A tryptophan, set in a β-strand of the bacterial enzyme 4a-hydroxytetrahydrobiopterin dehydratase, lay at the centre of the site examined here. This enzyme was the target, and the binder was an antibody Fv. Every complex described was modelled, and every binding outcome was a prediction rather than a measurement.

Target sequence: MDISKLTNSEITEELKNRLQHWKLIENKLQASFKLTSFAESLTLIAQIGTISEKLDHHAEIWNLYDQVTLSVWSHDAGGITERDLEFAQQATSAYQAIAGRGQAYQSQTTTSPPESA

Starting Fv: VH: QVQLVQSGAEVKKPGSSVKVSCKASGGTLNKYGVSWVRQAPGQGLEWMGGIVIVFDIINYAQKFQGRVTITADESTSTAYMELSSLRSEDTAVYYCARNGLYRLGGIYILLQYFLIWGQGTTVTVSS VL: QSALTQPASVSASPGQSITISCTGTSSDVGNLKFVSWYQQHPGKAPKLLIFDVSNRASGVSHRFSGSKSGNTASLTISGLQAEDEADYYCASPASGPQYVFGTGTKVTVL

Numbering runs sequentially along each chain; binder residues are marked VH or VL, and unmarked residues belong to the target. In the starting model, CDR-H3 paired with the strand carrying that tryptophan, W62, through backbone hydrogen bonds to I61 and N63, while the VL loops gathered around Y65. This design was the initial reference, the running best from which each mutant was made and against which it was judged.

The first mutant combined VH I107R + VL G96S. The isoleucine had rested against I61, and the glycine backbone had hydrogen-bonded to K34 and D66. When introduced into this binder, the swaps greatly impaired predicted binding. No reliable pose emerged. Either a charge at a hydrophobic contact or a side chain in a tight loop could have been responsible.

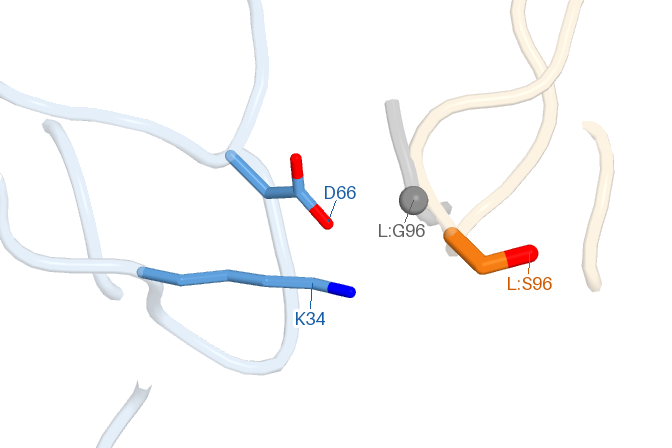
VL G96S, laid onto the reference pose near target K34 and D66, with the old side chain gray, the new one orange and target residues blue. Here and below, any dashes link polar atoms that lie close in one sampled model; some don't hold up in repeat predictions, and the text doesn't count them.

VH F55W + VH Y108W enlarged two aromatics: the phenylalanine had touched Q30, W62 and T69, and the tyrosine E60 and W62. With these swaps, the modelled hold on the target loosened. VH W55 exchanged T69 for E60 and S71, while VH W108 kept its backbone bonds but lost E60. The bulkier rings may have fitted less well around W62, although their effects were not separated.

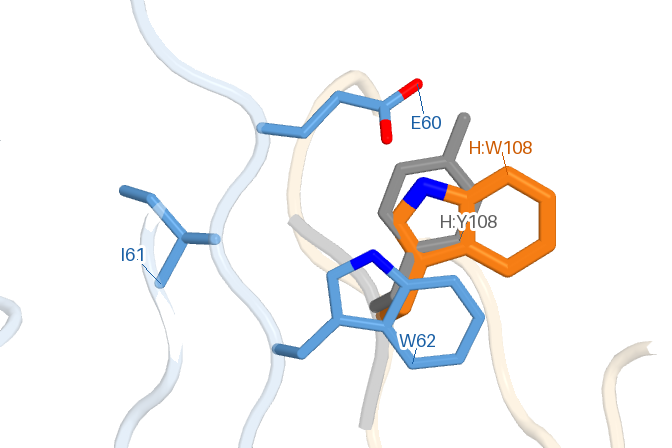
VH Y108W beside target E60, I61 and W62.

VL S27D altered a CDR-L1 serine with no lasting contact to the target. Predicted binding suffered severely, and the Fv could not be placed with confidence. The contacts offered no explanation.

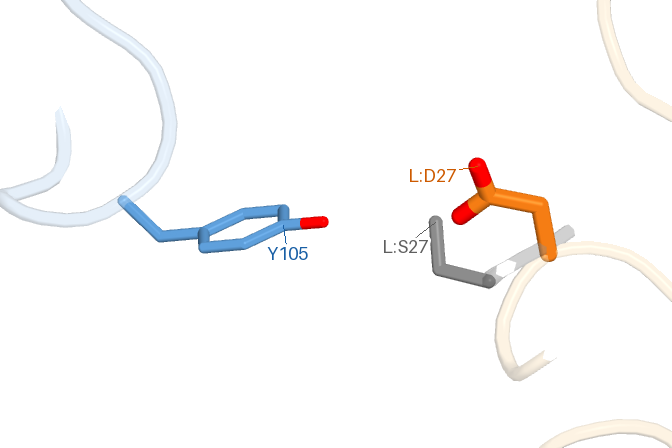
VL S27D, laid onto the reference pose, with target Y105.

VH Y108L replaced the ring that lay against E60 and W62, at a position whose backbone bonded to I61 and N63. The swap was predicted to leave the Fv binding far less tightly. No dependable complex was obtained, suggesting that a branched aliphatic side chain could not supply the flat surface that supported this strand pairing.

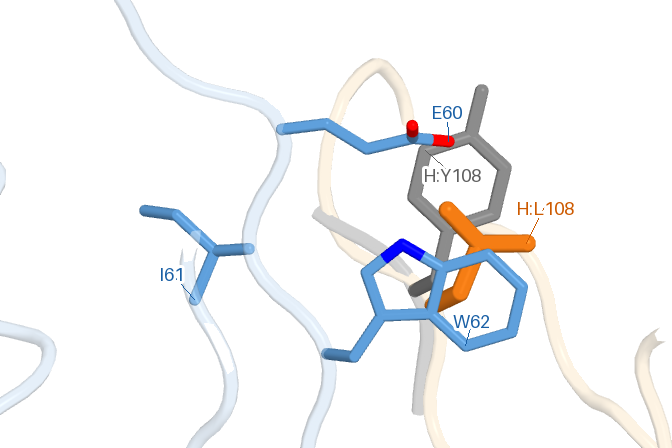
VH Y108L beside target E60, I61 and W62.

In VH L110V + VL P93R, the leucine had contacted L64 and paired with the N63 backbone, and the proline had leaned on Y65. Introduced together, the swaps sharply impaired computed binding. The pose became uncertain. Valine may have been too short, or arginine too long and polar for the space beside Y65.

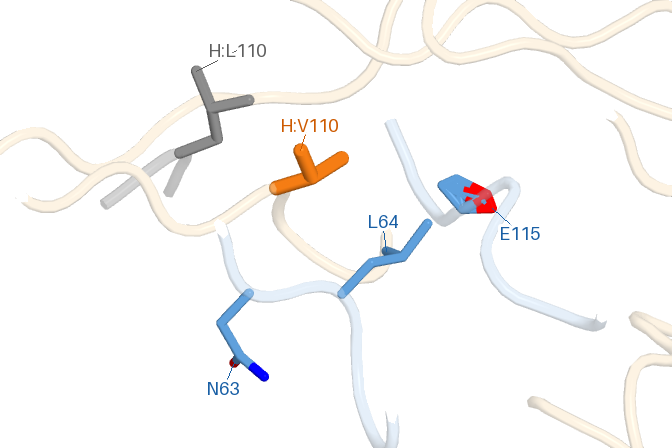
VH L110V with target N63, L64 and E115.

VH Y108F + VH I109V removed the hydroxyl from the tyrosine against E60 and W62 and shortened an isoleucine that grazed N63. With this pair, the predicted hold weakened. Both new residues retained the old contacts, which therefore did not account for the loss; the hydroxyl, the extra methyl group or both may have mattered.

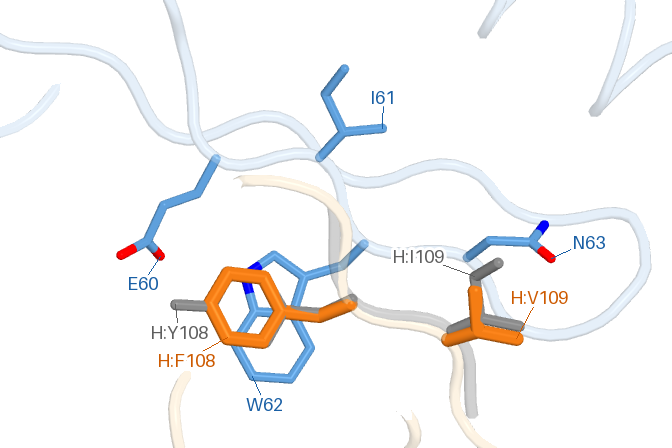
VH Y108F + VH I109V along target E60, I61, W62 and N63.

VH L101M + VL G96D changed a leucine that only brushed W62, along with the glycine bonded to K34 and D66. Modelled binding suffered heavily, and no trustworthy pose remained. Aspartate could have strained the loop or been repelled by D66, though a contribution from methionine could not be excluded.

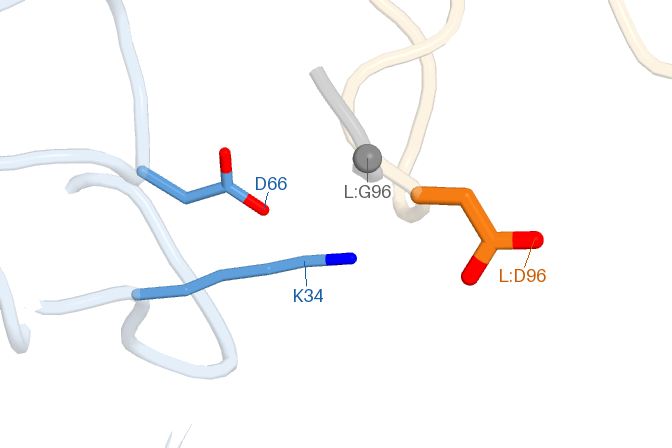
VL G96D, laid onto the reference pose, near target K34 and D66.

VH F55Y added a hydroxyl to the ring nestled among Q30, W62 and T69. By prediction, it left the Fv binding about as tightly, and the reference was kept. The tyrosine hydrogen-bonded to E60 and W62, and through its backbone to Q30, and traded T69 for S71; VH V52 also reached W62. The new bonds perhaps only repaid the cost of removing water from polar groups.

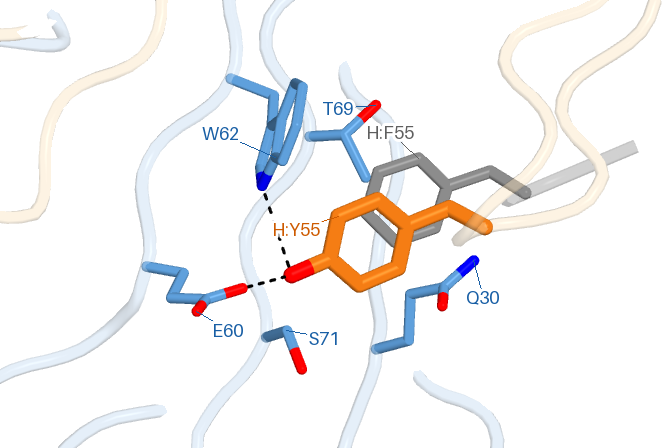
VH F55Y among target Q30, E60, W62, T69 and S71.

VH G106N + VL P93V replaced a glycine paired with the I61 backbone and the proline against Y65. When introduced, these swaps improved predicted binding, and the mutant became the reference. The asparagine preserved the pairing and added a hydrogen bond to the backbone of A59, while the valine maintained contact with Y65. Extra anchoring at the end of the strand was a plausible cause, but so was a better hydrophobic fit, and neither swap was tested alone.

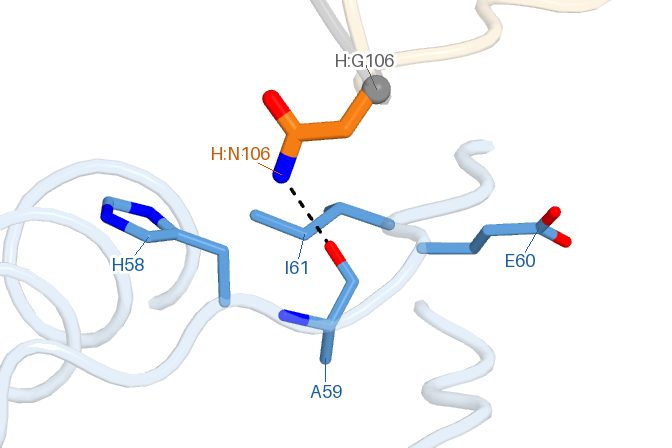
VH G106N beside target H58, A59, E60 and I61.

VH N106S + VL Y99Q shortened the asparagine bonded to A59 and replaced a tyrosine in marginal contact with L64. With these swaps, the computed hold loosened greatly. Serine kept the bonds to A59 and I61, but the glutamine made no stable contact and the pose shifted. VL S95 and VL G96 lost bonds to D66, and VL P97 left Y65. This pattern suggested that the tyrosine had braced CDR-L3, without clearing the serine.

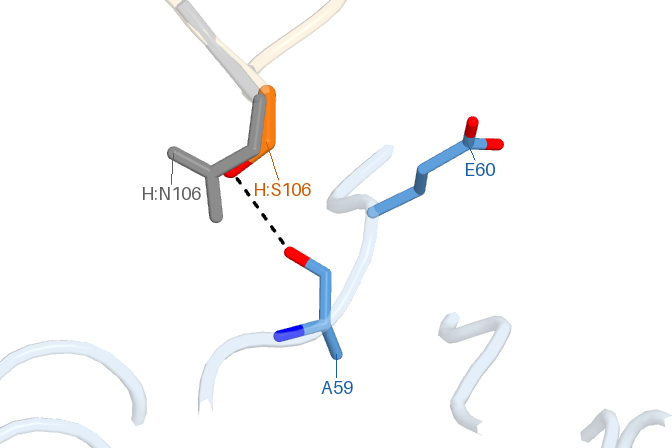
VH N106S near target A59 and E60, with the old binder laid onto the new pose.

VH G33L gave a side chain to a CDR-H1 position that had made no consistent contact. Predicted binding improved, and the swap was carried into the new reference. The leucine itself only skimmed L64, but VH L110 gained contact with W62 and VL P97 with Q67, while the bond from VL S95 to D66 disappeared. Leucine may have filled a gap and settled the neighbouring loops against the target.

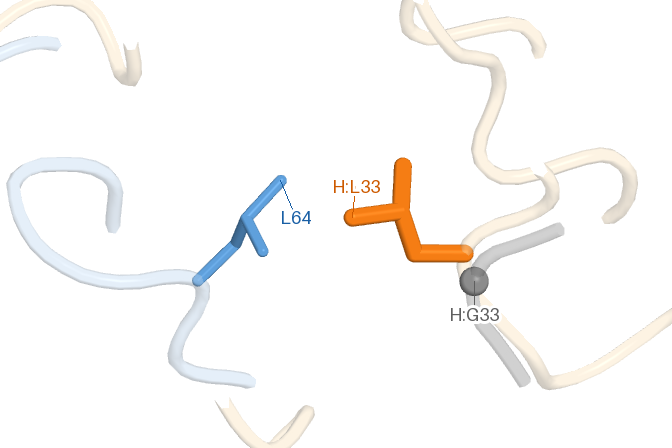
VH G33L near target L64.

VL G96P replaced the glycine whose backbone now bonded to K34, D66 and Q67. In the model, it left the Fv binding much less tightly. Proline touched Y65 but made none of those bonds, and VL S95 parted from T36, VL P97 from Y65 and VH I57 from T69. Proline lacks an amide hydrogen and restricts the backbone. The loop probably needed the small size or conformational freedom of glycine, a reading consistent with the serine and aspartate mutants.

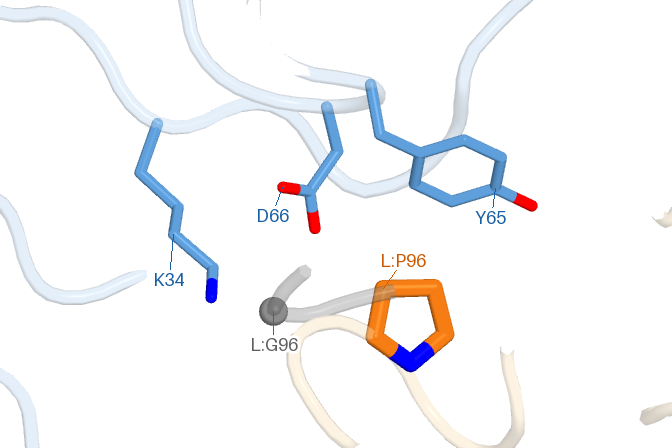
VL G96P with target K34, Y65 and D66.

VH N106Y + VL D28E exchanged the asparagine bonded to A59 and a CDR-L1 aspartate without a steady partner. Their introduction had little effect on predicted binding, so the reference stood. Tyrosine gave up the A59 bond, kept the backbone pairing and lay against H58 and I61, while VL S95 switched from T36 to D66. Packing had perhaps compensated for the lost hydrogen bond.

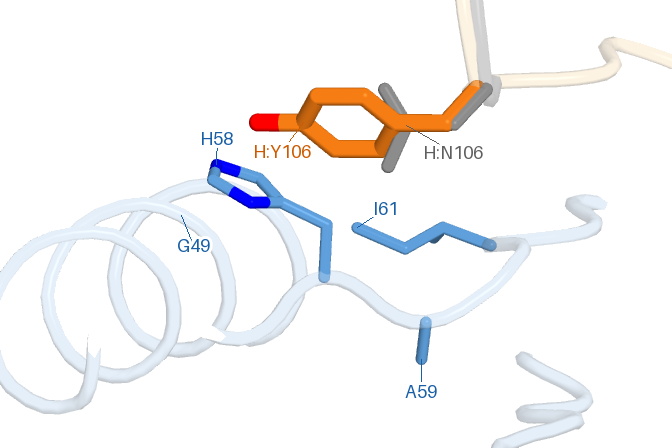
VH N106Y among target G49, H58, A59 and I61.

VL D28G removed the side chain of that same unengaged aspartate. The modelled hold was essentially unchanged, and the swap was not retained. Glycine likewise found no partner, and VL S95 again moved from T36 to D66. The charge at this position appeared dispensable.

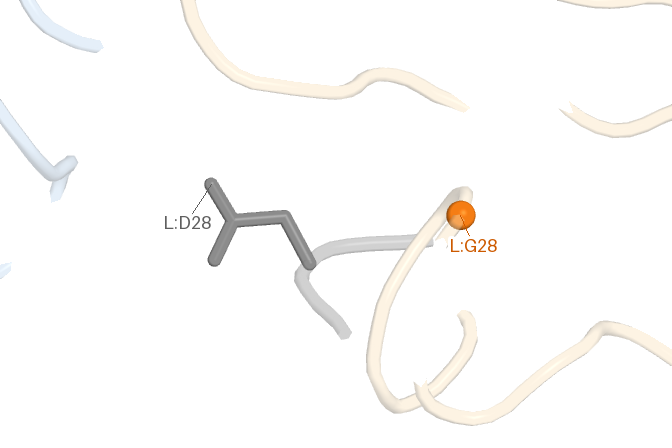
VL D28G, with the old binder laid onto the new pose and no target residue close enough to draw.

VH N106S + VL P97A altered the asparagine bonded to A59 and a proline seated against L64, Y65 and Q67. Predicted binding suffered. Serine again preserved the local bonds, whereas alanine reached only L64. VL G96 lost K34, VH L110 lost W62, and VL S95 exchanged T36 for D66. Loss of the proline's surface and rigidity seemed the likelier cause, although serine, present in both this and an earlier weakened mutant, was never isolated.

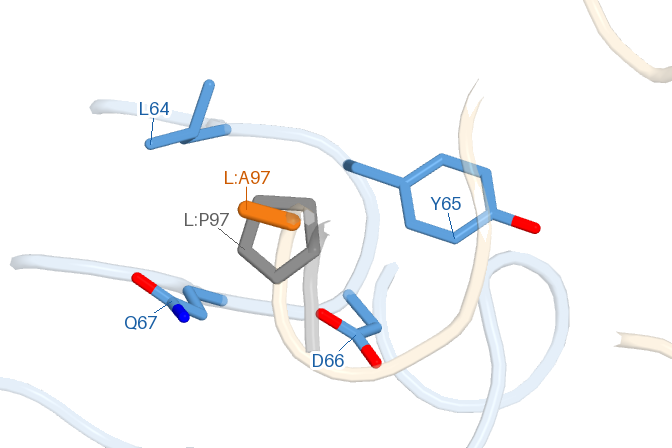
VL P97A beside target L64, Y65, D66 and Q67.

The best design overall therefore carried VH G33L + VH G106N + VL P93V. It was predicted to bind far better than the starting Fv, through a confidently modelled interface.

Final Fv: VH: QVQLVQSGAEVKKPGSSVKVSCKASGGTLNKYLVSWVRQAPGQGLEWMGGIVIVFDIINYAQKFQGRVTITADESTSTAYMELSSLRSEDTAVYYCARNGLYRLGNIYILLQYFLIWGQGTTVTVSS VL: QSALTQPASVSASPGQSITISCTGTSSDVGNLKFVSWYQQHPGKAPKLLIFDVSNRASGVSHRFSGSKSGNTASLTISGLQAEDEADYYCASVASGPQYVFGTGTKVTVL

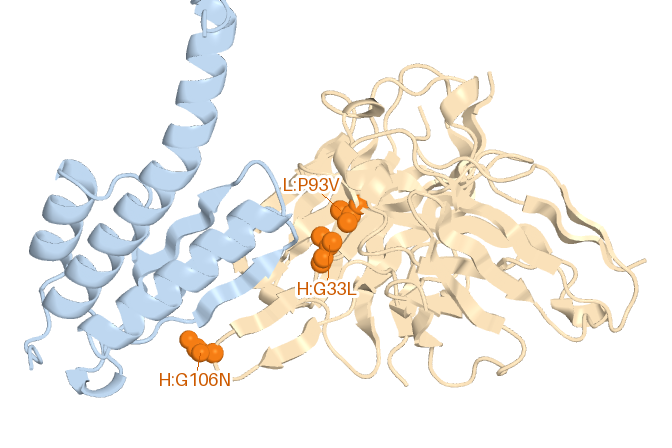
The whole final complex, with the target pale blue, the binder pale orange and side chains that differ from the start as orange spheres.

Taken together, the predictions favoured a binder that paired its CDR-H3 backbone with I61 and N63 and surrounded W62 with well-fitted side chains: tyrosine at VH 108, phenylalanine or tyrosine at VH 55, and leucine at VH 110, with VH I107 covering I61. Leucine at VH 33 helped, apparently indirectly. Asparagine at VH 106 was favoured jointly with valine at VL 93, and tyrosine at VH 106 seemed comparable. Around Y65, the models preferred a CDR-L3 that kept VL G96 and probably VL P97 and VL Y99. They disfavoured leucine at VH 108, proline at VL 96 and aspartate at VL 27 and, on the weaker evidence of paired swaps, arginine at hydrophobic contacts or larger rings around W62.